The target was a bacterial protein annotated as containing a nucleotide modification associated domain. Its binding site lay almost entirely on helices and mixed hydrophobic side chains with polar, acidic and basic ones. The binder was an 88-residue minibinder that faced this site with strands, loops and a helix.

Target sequence: MNRSNTDFHKAVLDSMHEIYIKKNADYGNSFEDQFREYGILSSIIRLDDKMKRLKQLSVNEAKVKDESIADTLLDLANYAVMTVMALEKHQKLE

Starting binder sequence: GFEVEEDGIRVSYEDGKVAIKDDDGVYISVEKVGDNYIFTMELNGHKKKKKINKEKSKIFVLNLLDFLEDYPLAREAFREVAKELGLL

This is the structural model for those sequences.
Amino acid sequence: MNRSNTDFHKAVLDSMHEIYIKKNADYGNSFEDQFREYGILSSIIRLDDKMKRLKQLSVNEAKVKDESIADTLLDLANYAVMTVMALEKHQKLE
Amino acid sequence: GFEVEEDGIRVSYEDGKVAIKDDDGVYISVEKVGDNYIFTMELNGHKKKKKINKEKSKIFVLNLLDFLEDYPLAREAFREVAKELGLL
């Protein structure tokens, strides 16, 4: 396969976006609403949890079958993007 | 009251207050006070505690159910308490 890194990076971003769409259908703007009240603290709690799960997966090979490192990384990346979105909206509203 | 622990997440309920704790310095609690709710969020001792009206509290509960998606037993315990507190 001769896929460029640019195309591959875009494909991964598309996968991340599909995860976001599913979560948004279930949870709507709840992340942003909590961020509006508690600021970055609420976001860091979510990021910290995903990092903790990544650390668990890295040292416990038996759990890799139940949860992929890639899926956890995509969740982490989505919370980071959602935090940037919330920061931009908060700055425009100040 | 009760307490459920799953993969380092602990959900407990006592005297009208539900708490979510982990082993990495996270503490979150919800307590009903009259028609409002006291929501506390804490990481490594850095705490924010606020009185939140019922409509916004229902939204925050939804966010916490998302947080607990990887912890089905803790999530179900939290869901039951949220119903008891009038937030589901």
């Amino acid at each position: 396969m001769n896929r460029s890194n640019t195309d591959f990076h875009k494909a991964v971003l598309d996968s991340m976006h599909e995860i976001y769409i599913k979560k948004n259908a279930d949870y709507g703007n709840s992340f942003e609403d909590q961020f509006r009240e508690y600021g970055i603290l609420s976001s860091i709690i979510r990021l910290d949890d995903k990092m903790k799960r990544l650390k668990q997966l890295s040292v416990n090979e038996a759990k890799v079958k139940d949860e992929s490192i890639a899926d956890t990384l995509l969740d982490l990346a989505n919370y980071a993007v959602m935090t940037v979105m919330a920061l931009e909206k908060h700055q425009k509203l100040e | 009251g009760f307490e459920v622990e799953e993969d380092g997440i602990r959900v407990s309920y006592e005297d009208g207050k539900v708490a979510i704790k982990d082993d990495d310095g996270v503490y979150i609690s919800v307590e009903k006070v009259g028609d409002n709710y006291i929501f506390t969020m804490e990481l490594n001792g850095h705490k924010k505690k606020k009185k939140i009206n019922k409509e916004k509290s229902k939204i925050f509960v939804l966010n916490l159910l998302d947080f607990l998606e990887d912890y089905p037993l803790a999530r179900e315990a939290f869901r039951e308490v949220a119903k008891e507190l009038g937030l589901l």

All structures and binding effects described here came from computation, not experiment. Each variant was made from, and compared with, the best design so far, called the template. Edits always refer to the binder.

## Variant 1: Leu43→Phe

Binder Leu43, on strand 5, rested against target Ile44. Replacing it with phenylalanine was predicted to improve binding, and the variant became the template. The ring kept that contact and reached target Asp48, while binder Ile28 and Phe67 gained packing on target Ile45. The larger side chain probably filled out this hydrophobic patch.

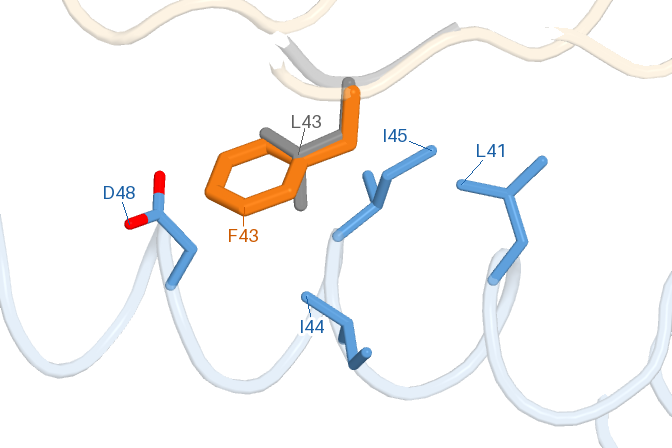
Leu43→Phe near target Leu41, Ile44, Ile45 and Asp48, with the old side chain gray, the new one orange and target residues blue. Throughout, dashed lines are the polar contacts of just the one model drawn; the text counts only contacts that most of the models share.

## Variant 2: Asp24→Arg + Ile28→Gln

The binder's loop residue Asp24 sat near the like charge of target Asp48, and Ile28, on strand 4, packed on target Ile45. The pair was predicted to impair binding greatly. Arg24 lay against target Lys52, near the positive Lys55, while Gln28 only grazed Ile45. Losing hydrophobic cover there may have been costly, though neither edit was tested alone.

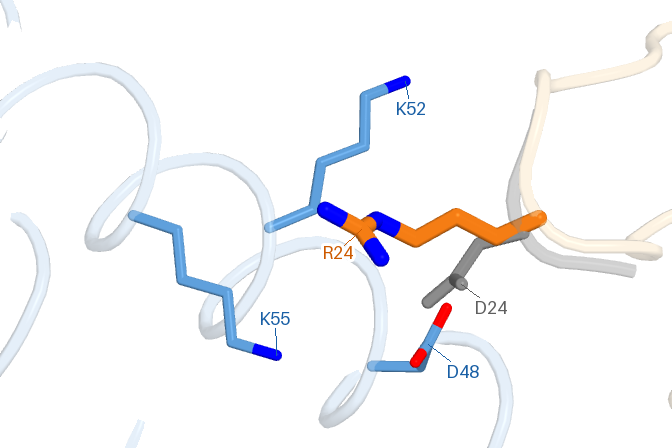
Asp24→Arg with target Asp48, Lys52 and Lys55.

## Variant 3: Asn63→Ser + Asp66→Gln

On binder helix 1, Asn63 touched target Ser30 and Phe31 and hydrogen-bonded to Gln34 and Arg46. Asp66 formed salt bridges with target Lys23 and Arg46, bonded to Tyr79 and touched Tyr27.

Together the edits were predicted to improve binding, and both were carried forward. Ser63 kept the hydrogen bonds and added backbone ones to target Ser30 and Arg46, whereas Gln66 retained only the Tyr27 contact. A smaller residue at 63 may have seated the helix better, but the credit belonged to the pair.

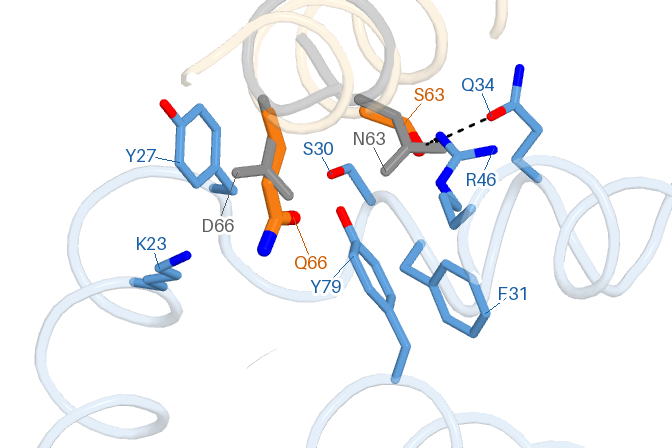
Asn63→Ser + Asp66→Gln with target Lys23, Tyr27, Ser30, Gln34, Arg46 and Tyr79.

## Variant 4: Asp24→Arg + Met41→Leu

Binder Asp24 still lay near target Asp48, and Met41, on strand 5, nestled among target Gln34, Tyr38, Leu41, Ser42 and Ile45. This combination was predicted to improve binding and became the template.

Arg24 now formed a salt bridge with target Asp48, and the leucine kept the methionine's partners. Binder Asp7 and Tyr71 also gained hydrogen bonds to target Lys52. Turning repulsion into attraction plausibly helped, as might a less flexible side chain at 41. The result also cast suspicion on Gln28 in variant 2.

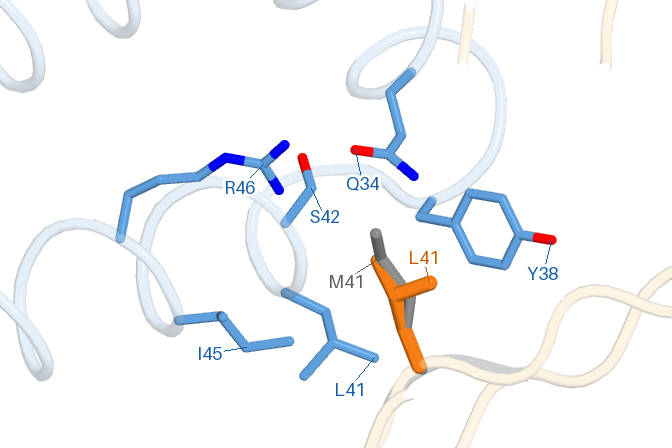
Met41→Leu among target Gln34, Tyr38, Leu41, Ser42 and Ile45.

## Variant 5: Leu64→Val + Glu69→Tyr

Binder Leu64, on helix 1, only brushed target Gln34 and Arg46. The loop residue Glu69 lay against target Lys23 and Tyr27, with a salt bridge to the first and a hydrogen bond to the second.

The edits were predicted to impair binding and were dropped. Val64 stayed peripheral, and Tyr69 kept the packing but neither polar bond, suggesting that bulk could not replace the carboxylate.

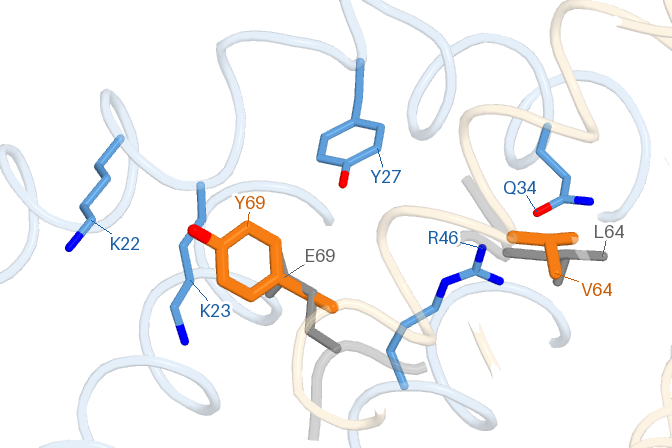
Leu64→Val + Glu69→Tyr with target Lys23, Tyr27, Gln34 and Arg46.

## Variant 6: Ser63→Ala + Arg75→Gln

Binder Ser63 bonded to target Ser30, Gln34 and Arg46, and Arg75, on helix 2, hydrogen-bonded to target Tyr27. Predicted binding was essentially unchanged, so the template stayed. Ala63 kept only the backbone bonds and the packing on Ser30, and Gln75 scarcely reached Tyr27. Small size at 63 seemed to matter more than the hydroxyl.

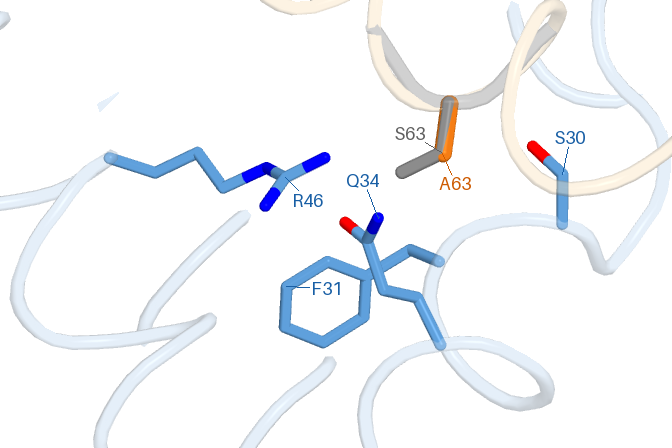
Ser63→Ala with target Ser30, Phe31, Gln34 and Arg46.

## Variant 7: Leu41→Met + Glu42→Asp

Binder Leu41 occupied the patch between target Gln34, Tyr38 and Ile45, while its neighbour Glu42 only skimmed target Leu41 and Ile45. This variant was predicted to impair binding. Both replacements kept the same partners, and although binder Lys56 lost packing on target Glu37, the contacts explained little. Methionine's flexibility or aspartate's poor fit to strands could have contributed.

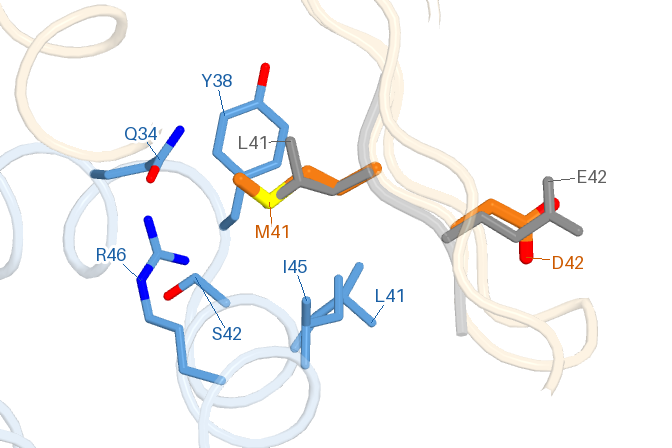
Leu41→Met + Glu42→Asp with target Gln34, Tyr38, Leu41, Ser42 and Ile45.

## Variant 8: Phe39→Trp + Glu69→Lys

Binder Phe39, on strand 5, made a backbone hydrogen bond to target Tyr38, and Glu69 held target Lys23 and Tyr27. Changing both was predicted to impair binding severely. Trp39 lost its bond, and Lys69 barely met Lys23. Placing a positive charge beside that lysine probably hurt, though the bulkier ring may have shared the blame.

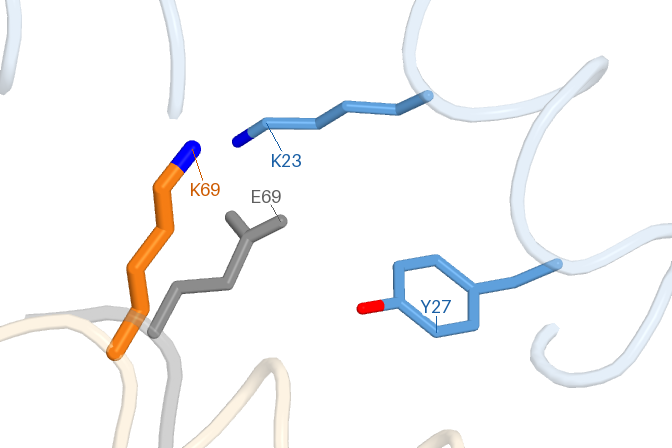
Glu69→Lys with target Lys23 and Tyr27.

## Variant 9: Ile9→Val + Ile52→Leu

Both binder residues were marginal strand contacts, Ile9 near target Asp49 and Lys52, and Ile52 near target Glu37 and Tyr38. The swaps were predicted to impair binding greatly. The new residues remained marginal, but binder Lys50 lost its bonds to target Glu37 and binder Ile28 left target Ile45. Altered packing within the binder may have displaced its sheet.

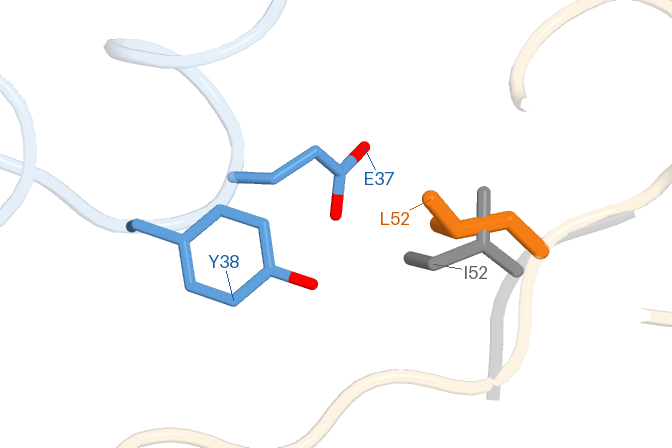
Ile52→Leu with target Glu37 and Tyr38.

## Variant 10: Asp7→His + Leu41→Tyr

Binder Asp7, in a loop, made backbone hydrogen bonds to target Lys52 and Gln56 and a salt bridge with Arg53. Binder Leu41 filled the patch beside target Tyr38 and Ile45.

Here the edits were predicted to impair binding sharply. His7 lost those bonds, while Tyr41 gained a hydrogen bond to target Gln34 but left Ser42. Either the missing charge or a crowding ring could have been responsible.

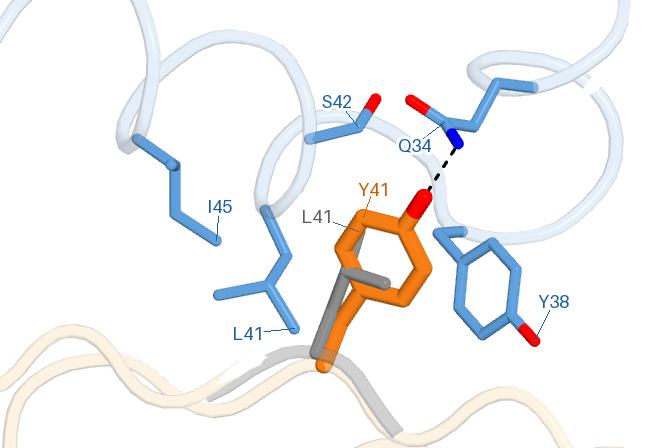
Leu41→Tyr among target Gln34, Tyr38, Leu41, Ser42 and Ile45.

## Variant 11: Lys47→Leu + Glu69→Ile

Binder Lys47, on strand 6, hardly touched target Leu41, whereas Glu69 bonded to target Lys23 and Tyr27. The pair was predicted to impair binding heavily. Leu47 remained on the fringe, and Ile69 merely brushed target Tyr27 and Lys50. The loss of the carboxylate's bonds was the likelier cause.

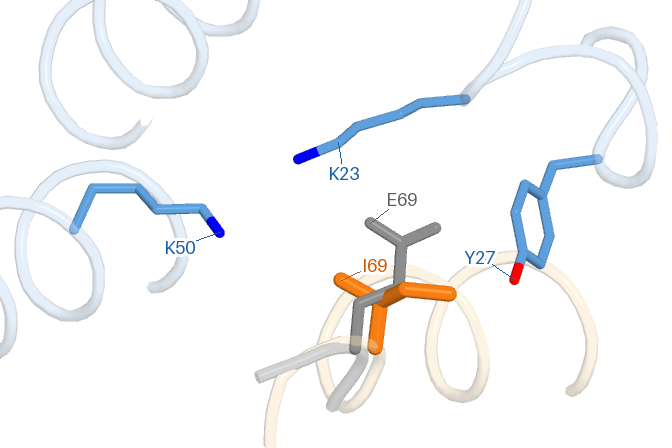
Glu69→Ile with target Lys23, Tyr27 and Lys50.

## Variant 12: Glu69→Asp

This edit shortened the binder side chain that paired with target Lys23 and Tyr27. It was predicted to leave binding about the same, and the template was retained. Asp69 preserved both the salt bridge and the hydrogen bond, although it no longer packed on Lys23. The acidic group apparently mattered more than its reach.

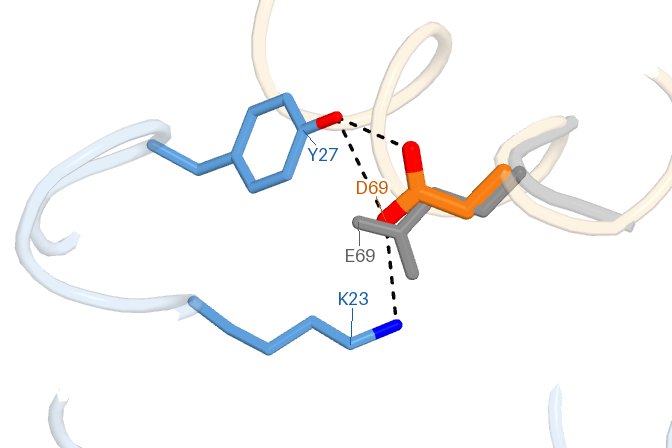
Glu69→Asp with target Lys23 and Tyr27.

## Variant 13: Arg24→Met + Phe67→Lys

Binder Arg24 paired with target Asp48 and lay on Lys52, while Phe67, on helix 1, packed against target Ile45, Arg46 and Asp49. The changes were predicted to impair binding greatly.

Met24 kept only the Lys52 contact. Lys67 gained a salt bridge with target Asp49 but left Ile45, as did binder Ile28. The new ion pair seemingly could not repay the lost one and the lost hydrophobic cover.

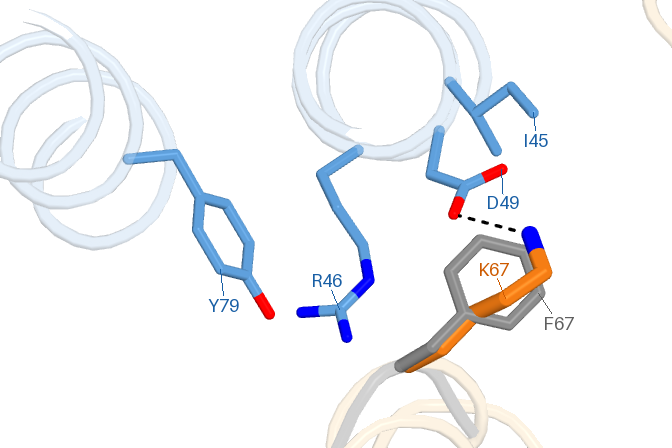
Phe67→Lys with target Ile45, Arg46, Asp49 and Tyr79.

## Variant 14: Asp23→Asn + Glu69→Val

The binder's loop residue Asp23 had no lasting target contact, and Glu69 engaged target Lys23 and Tyr27. These edits were predicted to impair binding severely. Asn23 likewise found no partner, and Val69 only grazed target Tyr27 and Lys50. As with isoleucine, a hydrophobic residue probably left this polar spot unsatisfied.

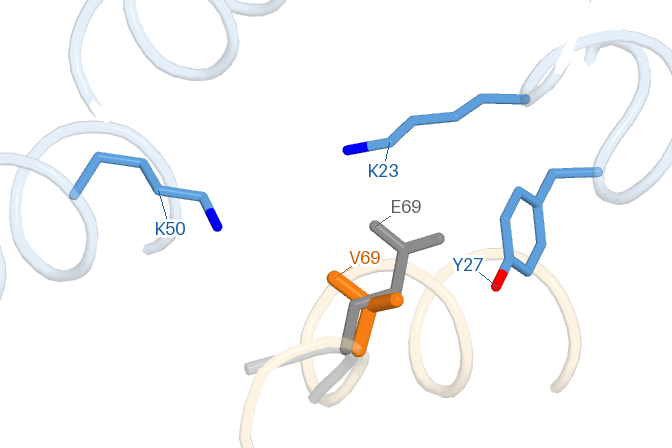
Glu69→Val with target Lys23, Tyr27 and Lys50.

## Variant 15: Phe39→Tyr + Phe67→Arg

Binder Phe39 bonded through the backbone to target Tyr38, and Phe67 covered target Ile45, Arg46 and Asp49. Replacing both was predicted to impair binding by a wide margin.

Tyr39 traded its backbone bond for packing on Tyr38 and a hydrogen bond to target Gln34. Arg67 paired with Asp49, but both it and binder Ile28 lost Ile45. The echo of variant 13 suggested that position 67 needed its hydrophobic ring.

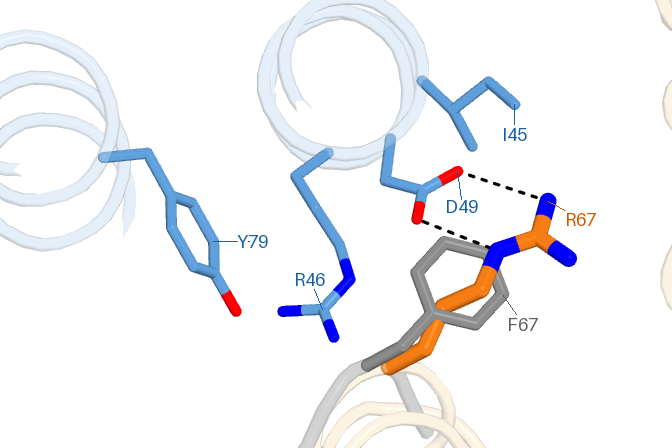
Phe67→Arg with target Ile45, Arg46, Asp49 and Tyr79.

## Variant 16: Ile28→Tyr + Ser63→Lys

Binder Ile28 rested on target Ile45, and Ser63 sat close against target Ser30, Gln34 and Arg46. The variant was predicted to impair binding greatly. Its modelled placement was too uncertain for contacts to be read. Both replacements were larger, and lysine would have brought a positive charge near Arg46, so crowding or repulsion was plausible.

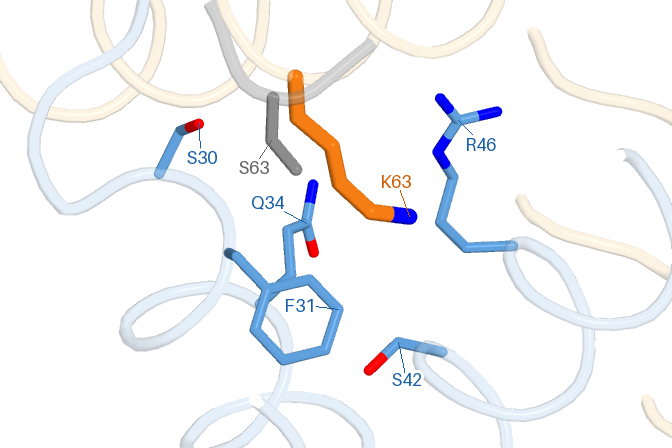
Ser63→Lys with target Ser30, Phe31, Gln34, Ser42 and Arg46.

## Variant 17: Phe60→Trp + Arg75→Lys

Binder Phe60, on helix 1, packed against target Asp33, Gln34, Glu37 and Tyr38, while Arg75 bonded to target Tyr27. This pair was predicted to impair binding sharply.

Lys75 kept its bond, and Trp60 exchanged packing on Asp33 for a hydrogen bond. Binder Lys50 and Lys56, however, both lost contacts with target Glu37. The larger ring may have disturbed these neighbours.

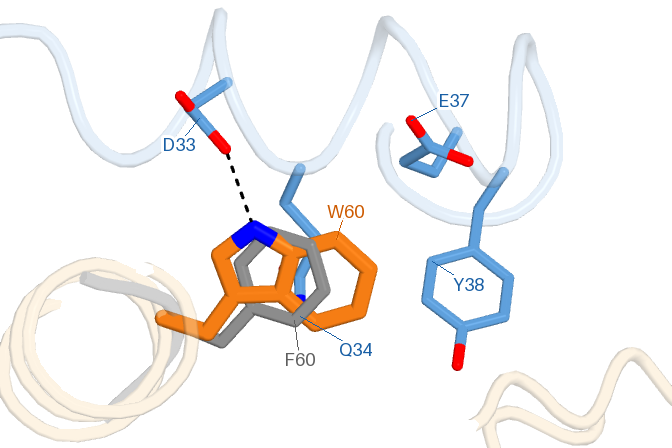
Phe60→Trp with target Asp33, Gln34, Glu37 and Tyr38.

## Variant 18: Glu69→Arg + Tyr71→Leu

Within one binder loop, Glu69 bonded to target Lys23 and Tyr27, and Tyr71 hydrogen-bonded to target Asp49 and Lys52. Editing both was predicted to impair binding severely. No reliable bound arrangement emerged, so any explanation was tentative: arginine would have repelled Lys23, and leucine had no hydroxyl to offer.

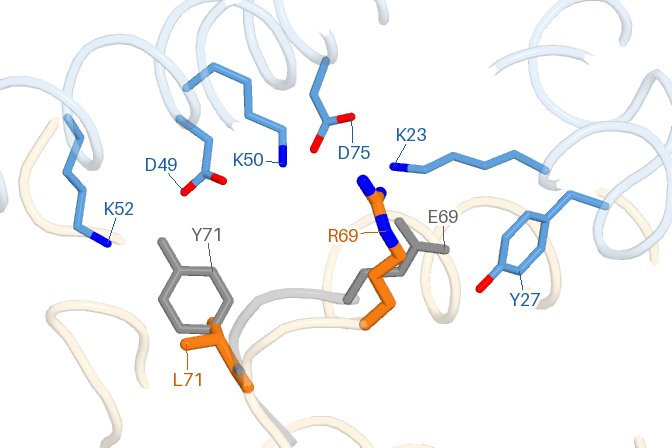
Glu69→Arg + Tyr71→Leu, laid onto the template's pose, with target Lys23, Tyr27, Asp49, Lys50 and Lys52.

## Variant 19: Leu41→Met + Ser63→Asp

Binder Leu41 lay in the patch around target Tyr38 and Ile45, and Ser63 bonded to target Ser30, Gln34 and Arg46. The edits were predicted to impair binding greatly.

Met41 lost touch with target Leu41. Asp63 formed a salt bridge with Arg46 but gave up the backbone bond to it and the hydrogen bond to Gln34. The larger setback than in variant 7, which also carried Met41, hinted that a charge fitted poorly in this tight spot.

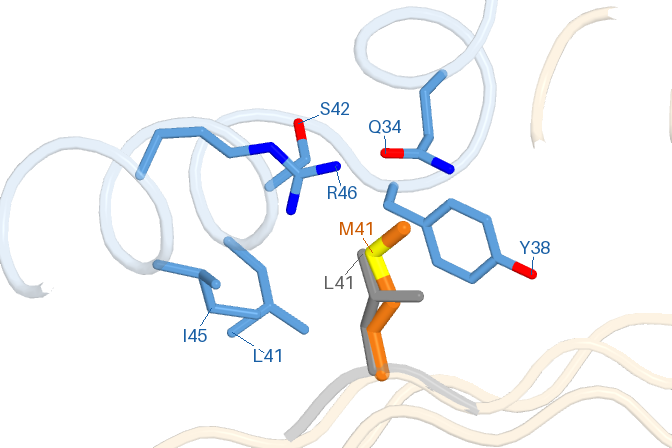
Leu41→Met among target Gln34, Tyr38, Leu41, Ser42 and Ile45.

## The resulting design

The best design was variant 4, which carried Asp24→Arg + Met41→Leu + Leu43→Phe + Asn63→Ser + Asp66→Gln. It was predicted to bind far better than the start, and its interface was modelled with confidence.

Final binder sequence: GFEVEEDGIRVSYEDGKVAIKDDRGVYISVEKVGDNYIFTLEFNGHKKKKKINKEKSKIFVLSLLQFLEDYPLAREAFREVAKELGLL

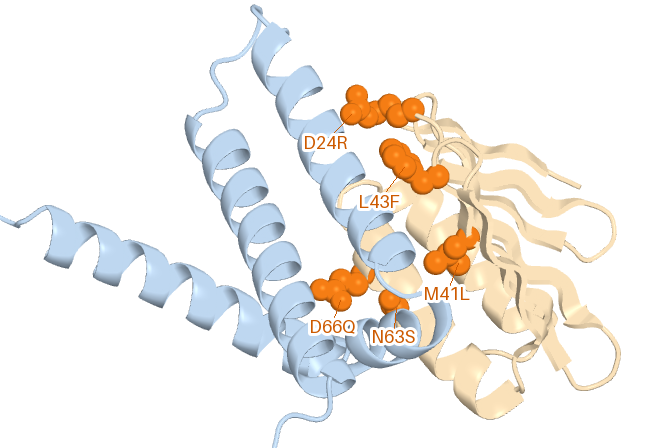
The final complex, with the target pale blue, the binder pale orange and the side chains that differ from the start as orange spheres.

## What the target wanted

The predictions favored hydrophobic cover over target Ile44 and Ile45, supplied by binder Val26, Ile28, Leu41, Phe43 and Phe67, with Phe60 against target Tyr38. Phenylalanine at 43 was the only gain traced to a single edit, so the other preferences rested largely on paired changes. Binder position 63 suited a small, uncharged residue, serine or alanine, and glutamine at 66 accompanied an improvement despite lost salt bridges.

Around this centre, the predictions favored matched polar partners. Binder position 69 wanted glutamate or aspartate for target Lys23 and Tyr27, since every variant without an acid there fared worse. The best design also set Arg24 against target Asp48, Asp7 against Arg53, Lys50 and Lys56 against Glu37, and Tyr71 against Asp49 and Lys52.

The changes to avoid, by these predictions, were larger rings at binder positions 39, 41 and 60, charges at 63 or 67, and polar or bulky replacements for Ile28. A new salt bridge was no assurance of better predicted binding, especially when hydrophobic packing on target Ile45 was lost along the way.